# A helical minibinder against a Pleurocapsales histidine kinase

A tryptophan marks the binding site on this histidine kinase from Pleurocapsales. Its broad indole ring lies one helical turn from a phenylalanine, amid several glutamates.

Target sequence, possibly a single domain: MSDNNMDDLLAQLKTELEPSSQALNRNQGVQKSPPPQSTSKLSIAQMLDELSKEIQSGRLRPDREPKQDSTPSKQVVRNSAKERDRLNALIDADYQKQAQKREAKLAELKRQEEAKIAEQQRRQQELIEAQKREELRERRRKEALREKARQWLKNLNPRSEEGQWFEEFSYSYEDKLQAAIDYLEAMRESGL

Starting minibinder, 63 residues: SKEEEKKALRKLLRKALKKLRKAIKEAKKEGNKKEVEELRKLYIKIIIAYKKVDEEIEELDKS

In silico complex, binder last:
């Protein structure tokens, strides 16, 4: 019986790596609407509602007051309207300043996140390059072993006791050179 | 005597090598690649033991 759980995990990983639009609710959302889970997750609809209310709230400064100067009493009425206009300008300037601060902070956080991702990619690339160098070093080591095995076979006396043992050992191999490599490698590992 | 014991061990190791060669040949005929690898490793270990015993016998002969 093969392990279907492993196949399901691999399929999920492939979906996460590829376009994420199709698989968001595909497998699970039909059978189970989000049931009573202990996790407190806000839905996107709730977030949109809250954003709507904040936008509405920010528009609650009504400029719908009629612009009639019923009495052009100059100082009292104009000073009051002028004072209101200055206060509104200060509030708008402070709001823009706070918005610029938030945008700068978000840009800094995004830059830090991008720097972390770039560092992770650089480290991953260094690991890949180190693996490639190790593979090349191992390949060269195997090739040197093959050349040593060729020379050892060439110089092996087939009438000697070792030559007879090797010949019997090599019968099970299709490639006598590979048999010599295995023989010499095992001797070296045993300290001979 | 110690030398006679080592010569008997050397003879036993040689018999083991012959039996292992046959076992490897049979495992290869059955296509059991894992058993062939295990038996090949054992074969080399017995060769190493044989060489060590042979060196010990030669040292005893020199003294």
């Amino acid at each position: 019986m093969s392990d279907n759980n492993m196949d399901d995990l691999l399929a999920q990983l492939k979906t996460e790596l590829e376009p994420s639009s199709q698989a968001l609710n595909r497998n699970q959302g039909v059978q189970k609407s989000p049931p009573p889970q202990s996790t407190s997750k806000l839905s996107i609809a709730q977030m949109l509602d809250e954003l709507s209310k904040e936008i509405q709230s920010g528009r609650l400064r009504p400029d719908r007051e009629p612009k009639q100067d019923s009495t052009p009493s100059k100082q009292v009425v104009r000073n009051s309207a002028k004072e209101r206009d200055r206060l509104n300008a200060l509030i708008d300037a402070d709001y823009q300043k706070q918005a610029q601060k938030r945008e700068a902070k978000l840009a800094e956080l995004k830059r830090q996140e991008e720097a972390k991702i770039a560092e992770q990619q650089r480290r991953q690339q260094e690991l890949i390059e180190a693996q490639k160098r190790e593979e090349l070093r191992e390949r060269r080591r195997k090739e040197a072993l093959r050349e040593k095995a060729r020379q050892w076979l060439k110089n092996l006396n087939p009438r000697s006791e070792e030559g007879q043992w090797f010949e019997e050992f090599s019968y099970s191999y299709e490639d006598k050179l590979q048999a010599a490599i295995d023989y010499l490698e095992a001797m070296r590992e045993s300290g001979l | 005597s110690k030398e006679e014991e080592k010569k008997a061990l050397r003879k036993l190791l040689r018999k083991a090598l012959k039996k292992l060669r046959k076992a490897i040949k049979e495992a290869k005929k059955e296509g059991n690649k894992k058993e062939v690898e295990e038996l090949r490793k054992l074969y080399i270990k017995i060769i190493i033991a044989y060489k060590k015993v042979d060196e010990e016998i030669e040292e005893l002969d020199k003294s």

The binder meets that tryptophan, Trp165, with Leu17 from its first helix and Ile47 and Tyr50 from its second. All complexes described here are modeled, and every binding outcome is a prediction drawn from them. Each design is compared with the template, the best sequence up to that point.

## Arg14Lys + Arg40Trp

This pair of substitutions ranks worse than the starting template. Binder Arg14, on the first helix, forms a salt bridge with target Glu161. Arg40, on the second, lies against target Phe169, Ser172 and Tyr173, and hydrogen bonds to the serine's backbone and side chain. Lysine keeps the charge at 14, whereas tryptophan probably cannot reproduce the bonding at 40. The variant has no reliably modeled placement, so the cause stays uncertain.

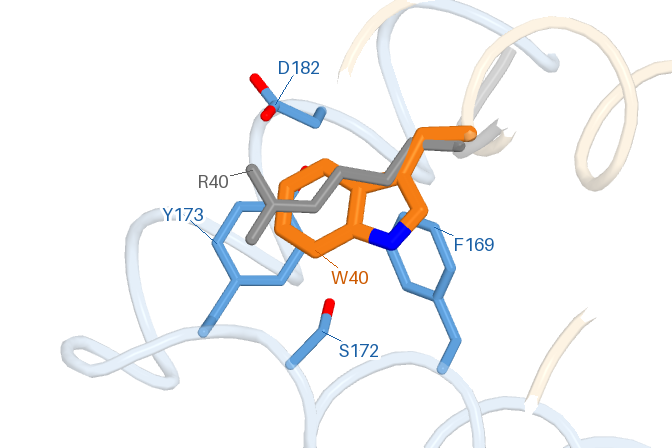
Arg40Trp overlaid on the template's pose, with the old side chain gray, the new one orange, and target Phe169, Ser172, Tyr173 and Asp182 blue. In every panel, a dashed line is a polar contact in that particular model; only those that persist from model to model count as bonds in the text.

## Arg40Phe

Phenylalanine at binder position 40 is disfavored by the calculation, which finds no dependable arrangement of the complex. A phenyl ring offers packing surface but cannot donate arginine's hydrogen bonds to target Ser172, suggesting that packing alone is insufficient here.

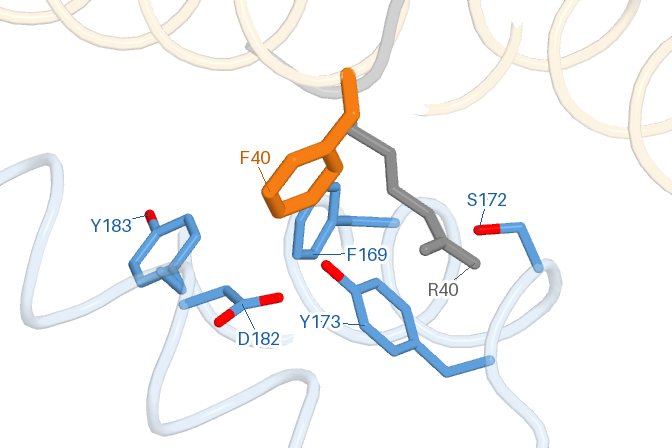
Arg40Phe overlaid on the template's pose, near target Phe169, Ser172 and Tyr173.

## Tyr43Trp

Tyr43Trp ranks about level with the template and is not retained. On the binder's second helix, tyrosine rests against target Phe169. The larger indole keeps that contact and reaches Glu168, while binder Leu42 meets target Leu10. There appears to be room for more aromatic surface, but little reward for it.

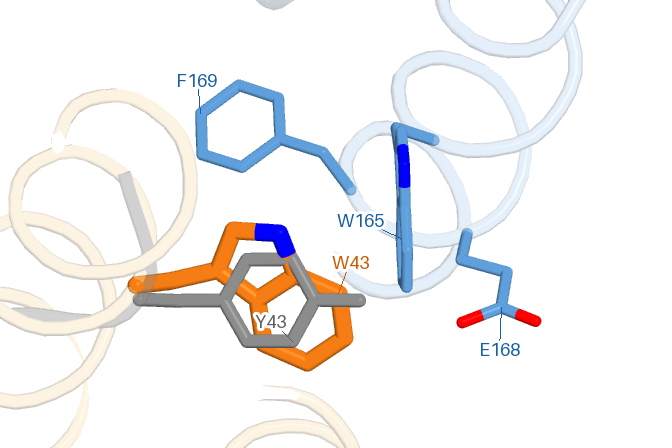
Tyr43Trp beside target Trp165, Glu168 and Phe169, with the old binder overlaid on the new pose.

## Ile44Trp

Ile44Trp is computed to be unfavorable. The isoleucine projects from the binder's second helix into a hydrophobic patch formed by target Phe169, Tyr183 and Ala186. The variant cannot be positioned with confidence, but a plausible inference is that the rigid double ring is too bulky for this space.

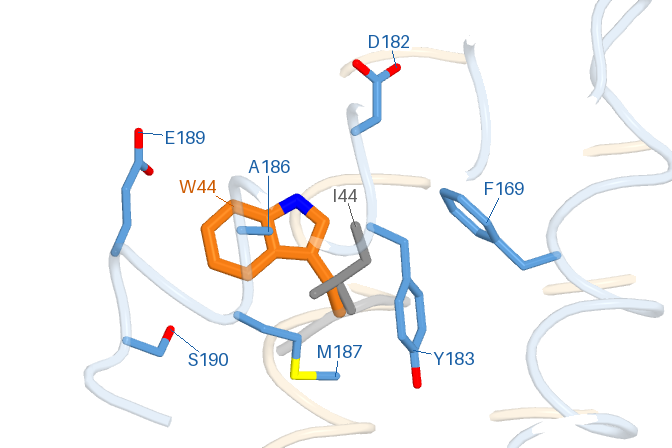
Ile44Trp overlaid on the template's pose, among target residues including Phe169, Tyr183 and Ala186.

## Ile47Leu + Tyr50Gln

The calculation disfavors these two second-helix substitutions. Both original side chains contact target Trp165, and Tyr50 also leans on Glu161 and hydrogen bonds to it. Leucine moves a branch point and glutamine removes a ring, so either might spoil the fit around the indole. No trustworthy complex emerges, and their effects cannot be separated.

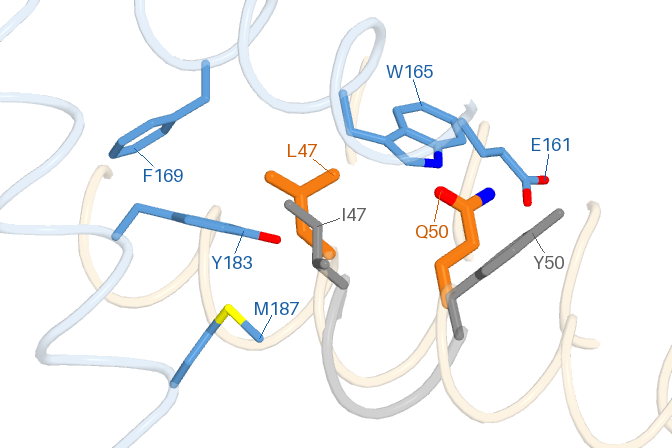
Ile47Leu + Tyr50Gln with target Glu161, Trp165, Phe169, Tyr183 and Met187.

## Ile44Phe + Lys51Phe

Two phenylalanines on the second helix leave the ranking essentially unchanged, and the template stands. Binder Phe44 keeps the isoleucine's partners and adds target Asp182. Phe51 gives up the lysine's salt bridge to Glu162 and its contact with Met187, lying instead against target Glu161, Glu162 and Trp165.

The binder shifts, bringing its Tyr43 into a hydrogen bond with Trp165, while its Arg40 loses Phe169 and the bond to the Ser172 side chain. Gains and losses may cancel.

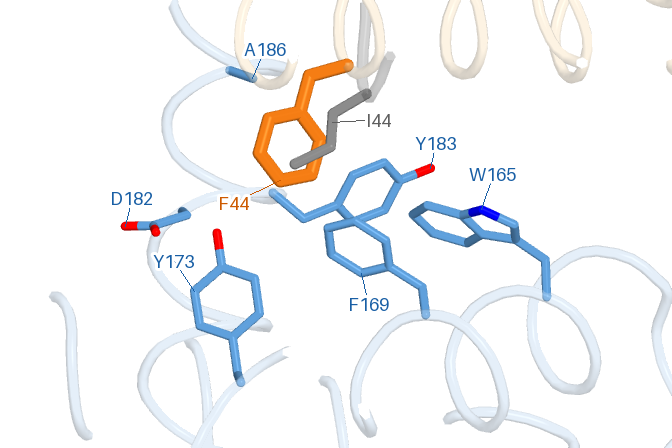
Ile44Phe near target Phe169, Asp182, Tyr183 and Ala186, with the old binder overlaid on the new pose.

## Arg40His

With histidine at position 40, the design ranks worse, and its placement is unresolved. Histidine can form hydrogen bonds, but it is shorter than arginine and mostly uncharged. Together with the other rings tried here, it suggests that the target surface around Ser172 suits a long, flexible, cationic donor.

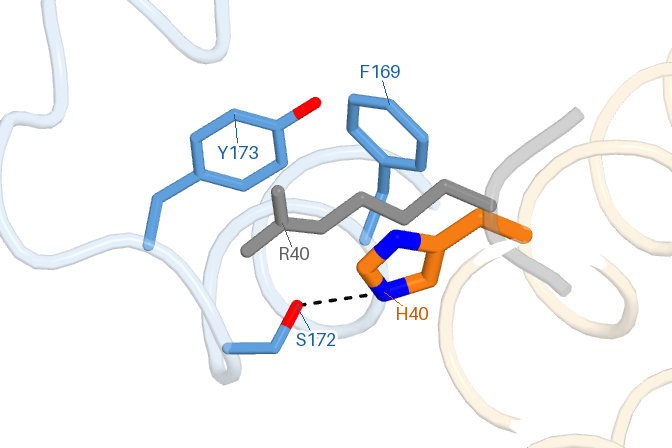
Arg40His beside target Phe169, Ser172 and Tyr173.

## Lys28Leu

Lys28Leu is computed to be roughly neutral and is not adopted. Leucine preserves this first-helix position's packing against target Ser172 but cannot make the lysine's hydrogen bond to its backbone. The binder moves, and its Tyr50 loses the hydrogen bond to target Glu161. Neither bond seems indispensable.

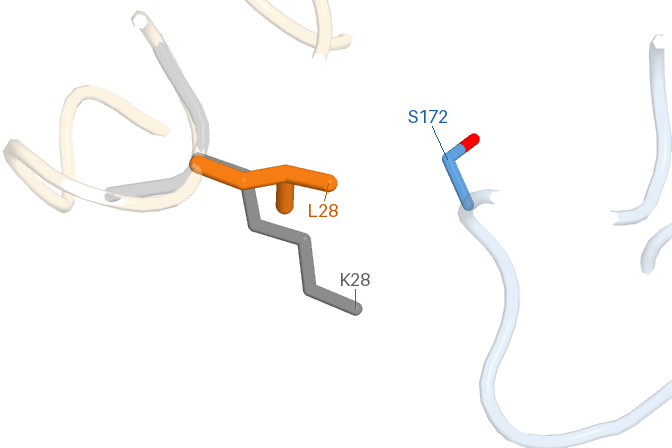
Lys28Leu at target Ser172, with the old binder overlaid on the new pose.

## Arg14Phe + Lys28Tyr

Placing these two aromatics on the first helix is computed to be unfavorable. They remove the charge that pairs with target Glu161 and the amine that bonds to the Ser172 backbone. Ring bulk or the combined loss of charge could be responsible, but without a credible model of the complex the contacts cannot say.

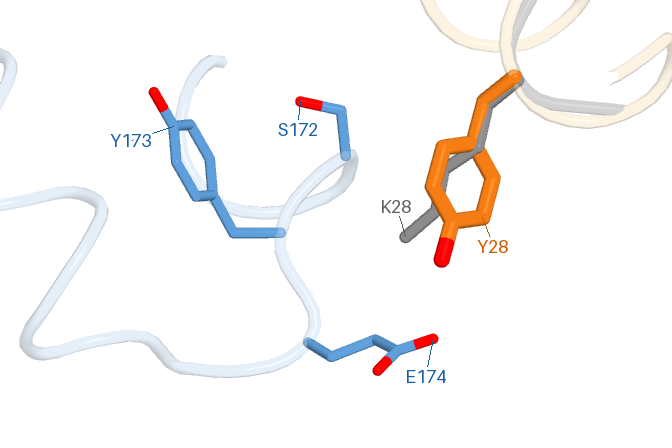
Lys28Tyr overlaid on the template's pose, near target Ser172, Tyr173 and Glu174.

## Arg14Met

Arg14Met makes no clear difference to the ranking, so the starting sequence remains the template. The salt bridge to target Glu161 disappears, as does binder Tyr50's hydrogen bond to that glutamate. Methionine settles against target Trp165 instead, a nonpolar contact that may compensate.

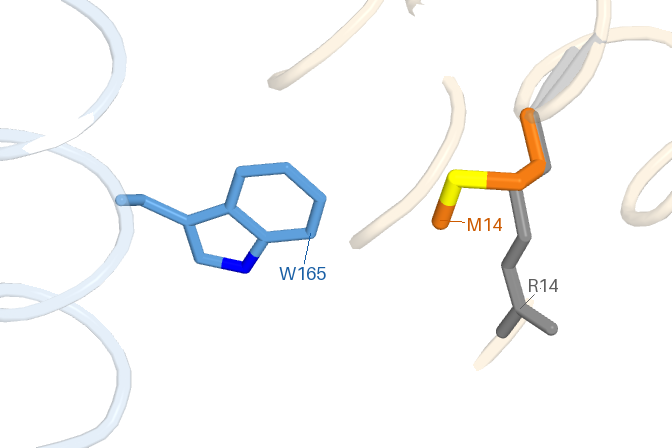
Arg14Met against target Trp165, with the old binder overlaid on the new pose.

## Ile24Met

Ile24Met ranks better and becomes the template. From the first helix, isoleucine only grazes target Ser172, whereas the longer, unbranched methionine lies against Glu168.

Nearby, binder Lys28 gains contact with target Tyr171, Tyr43 with Glu168, and Ile44 with Met187 in place of Ala186. Binder Lys28 and Arg40 lose their hydrogen bonds to the Ser172 backbone. The improved packing apparently outweighs that loss.

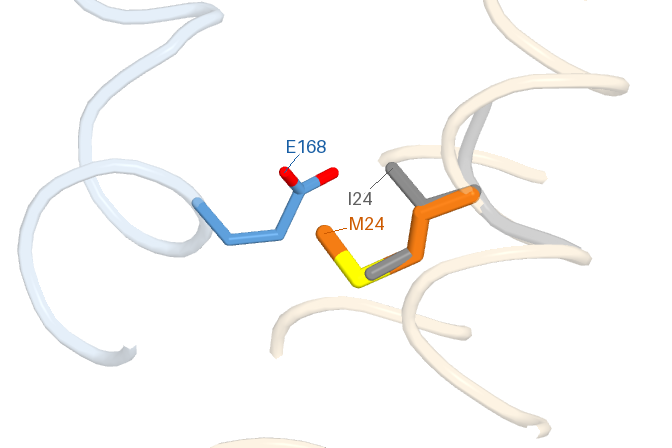
Ile24Met against target Glu168, with the old binder overlaid on the new pose.

## Ile48Val

The calculation is indifferent to Ile48Val, which is not carried forward. On the second helix, isoleucine touches target Ala186, Met187, Ser190 and Leu192. Valine, one carbon smaller, keeps only Met187 and Leu192, and binder Ile44 loses Met187. New contacts near the target's N terminus, including binder Ala16 with target Leu9, may offset this thinner packing.

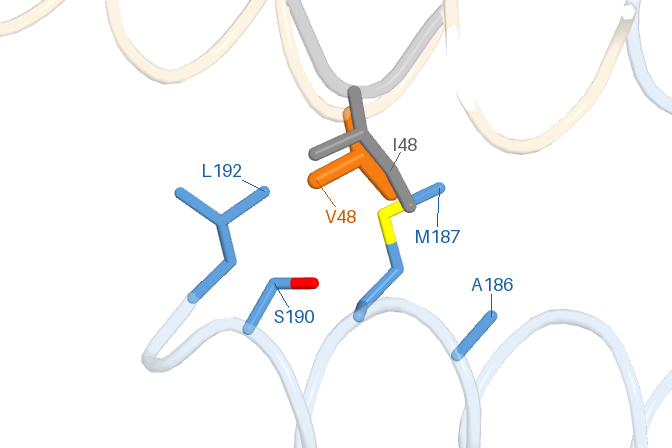
Ile48Val with target Ala186, Met187, Ser190 and Leu192.

## Ala16Ser + Lys51Arg

This combination ranks worse than the template. Binder Ala16, on the first helix, touches target Leu10, but the more polar serine finds no consistent partner. Arg51 preserves the lysine's salt bridge to target Glu162 and its packing with Met187 and Leu192, while binder Ile44 loses Met187. Reduced nonpolar contact may explain the result, although neither substitution is tested alone.

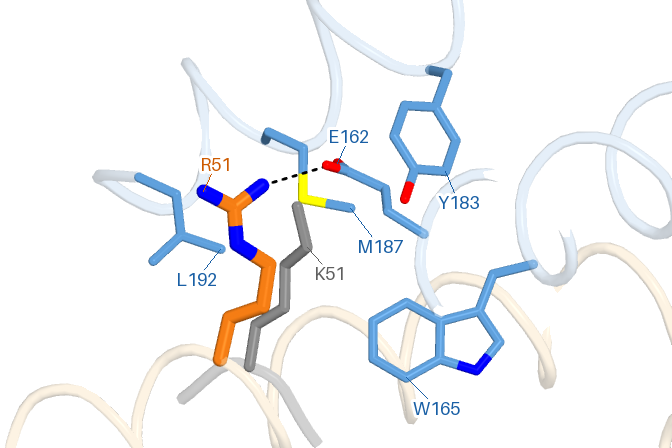
Lys51Arg among target residues including Glu162, Met187 and Leu192.

## Lys25Arg + Ile44Leu

This design is favored by the calculation, and both substitutions join Met24 in the template. On the first helix, Lys25 hardly reaches target Glu168, whereas arginine's longer side chain forms a salt bridge with it. Binder Leu44 stays against target Phe169 and Tyr183 and exchanges Met187 for Ala186, changing shape without adding volume. Binder Leu12 and Ala16 also meet target Gln12 and Leu9, respectively. The benefit may come from charge pairing, packing or both.

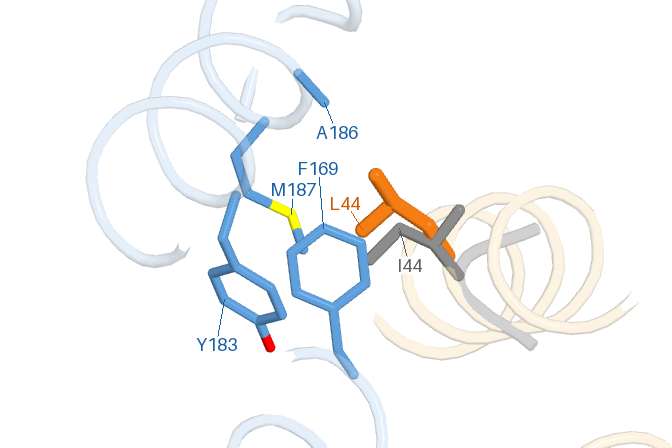
Ile44Leu with target Phe169, Tyr183, Ala186 and Met187.

## Arg21Leu

Arg21Leu is computed to be favorable and is kept. The first-helix arginine rests against target Glu168 without forming a salt bridge. Leucine maintains that contact and adds Trp165 and Phe169, suggesting that a compact hydrophobe suits these rings better than a charged group does.

Binder Lys18 now reaches Trp165, Met24 reaches Phe169, and Arg40 regains its bond to the Ser172 backbone while losing one to Tyr173. Packing of binder Leu12 with target Leu13, and of Lys28 with Tyr171, is lost.

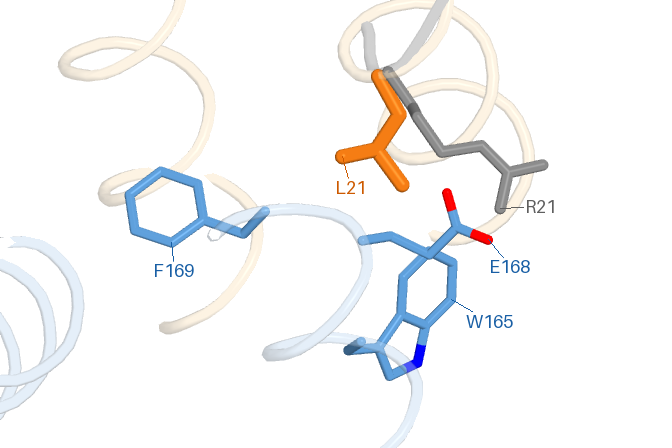
Arg21Leu against target Trp165, Glu168 and Phe169, with the old binder overlaid on the new pose.

## Arg21Leu + Ile24Met + Lys25Arg + Ile44Leu

The best design carries these four substitutions and ranks far better than the start, with a confidently predicted interface.

Final sequence: SKEEEKKALRKLLRKALKKLLKAMREAKKEGNKKEVEELRKLYLKIIIAYKKVDEEIEELDKS

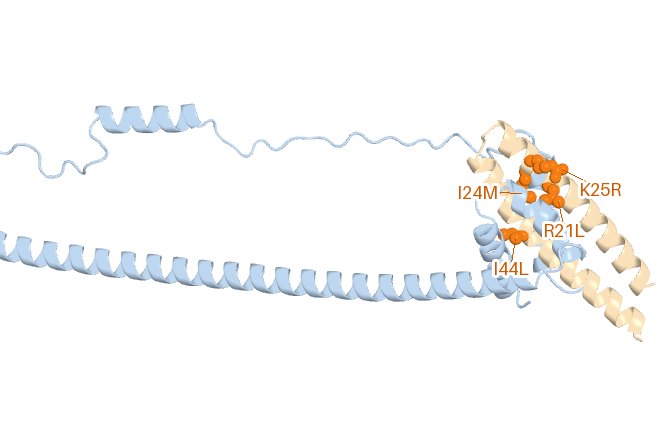
The final complex, with the target pale blue, the binder pale orange and the substituted side chains as orange spheres.

## What the target wants from a binder

The predictions favor aliphatic side chains around the target's aromatic core of Trp165, Phe169 and Tyr183, supplied by binder Leu17, Leu21, Met24, Leu44 and Ile47 and flanked by Tyr43 and Tyr50. Binder Ile48 extends this surface toward target Met187 and Leu192, while Leu42 and Ile46 cover target Leu13.

At the rim, they favor long cationic side chains: binder Arg14, Arg25 and Lys51 pair with target Glu161, Glu168 and Glu162, respectively, although the bridges from 14 and 51 appear exchangeable for packing. Binder Arg40, which hydrogen bonds to target Ser172, accepts none of the replacements tried.

The calculations argue against rings at binder position 40 and tryptophan at 44. They also disfavor Ile47Leu + Tyr50Gln, Arg14Phe + Lys28Tyr and Ala16Ser + Lys51Arg, each judged only as a pair. Added aromatic bulk improves no design here, and the predicted gains accompany side chains whose reach and shape match the neighboring target surface.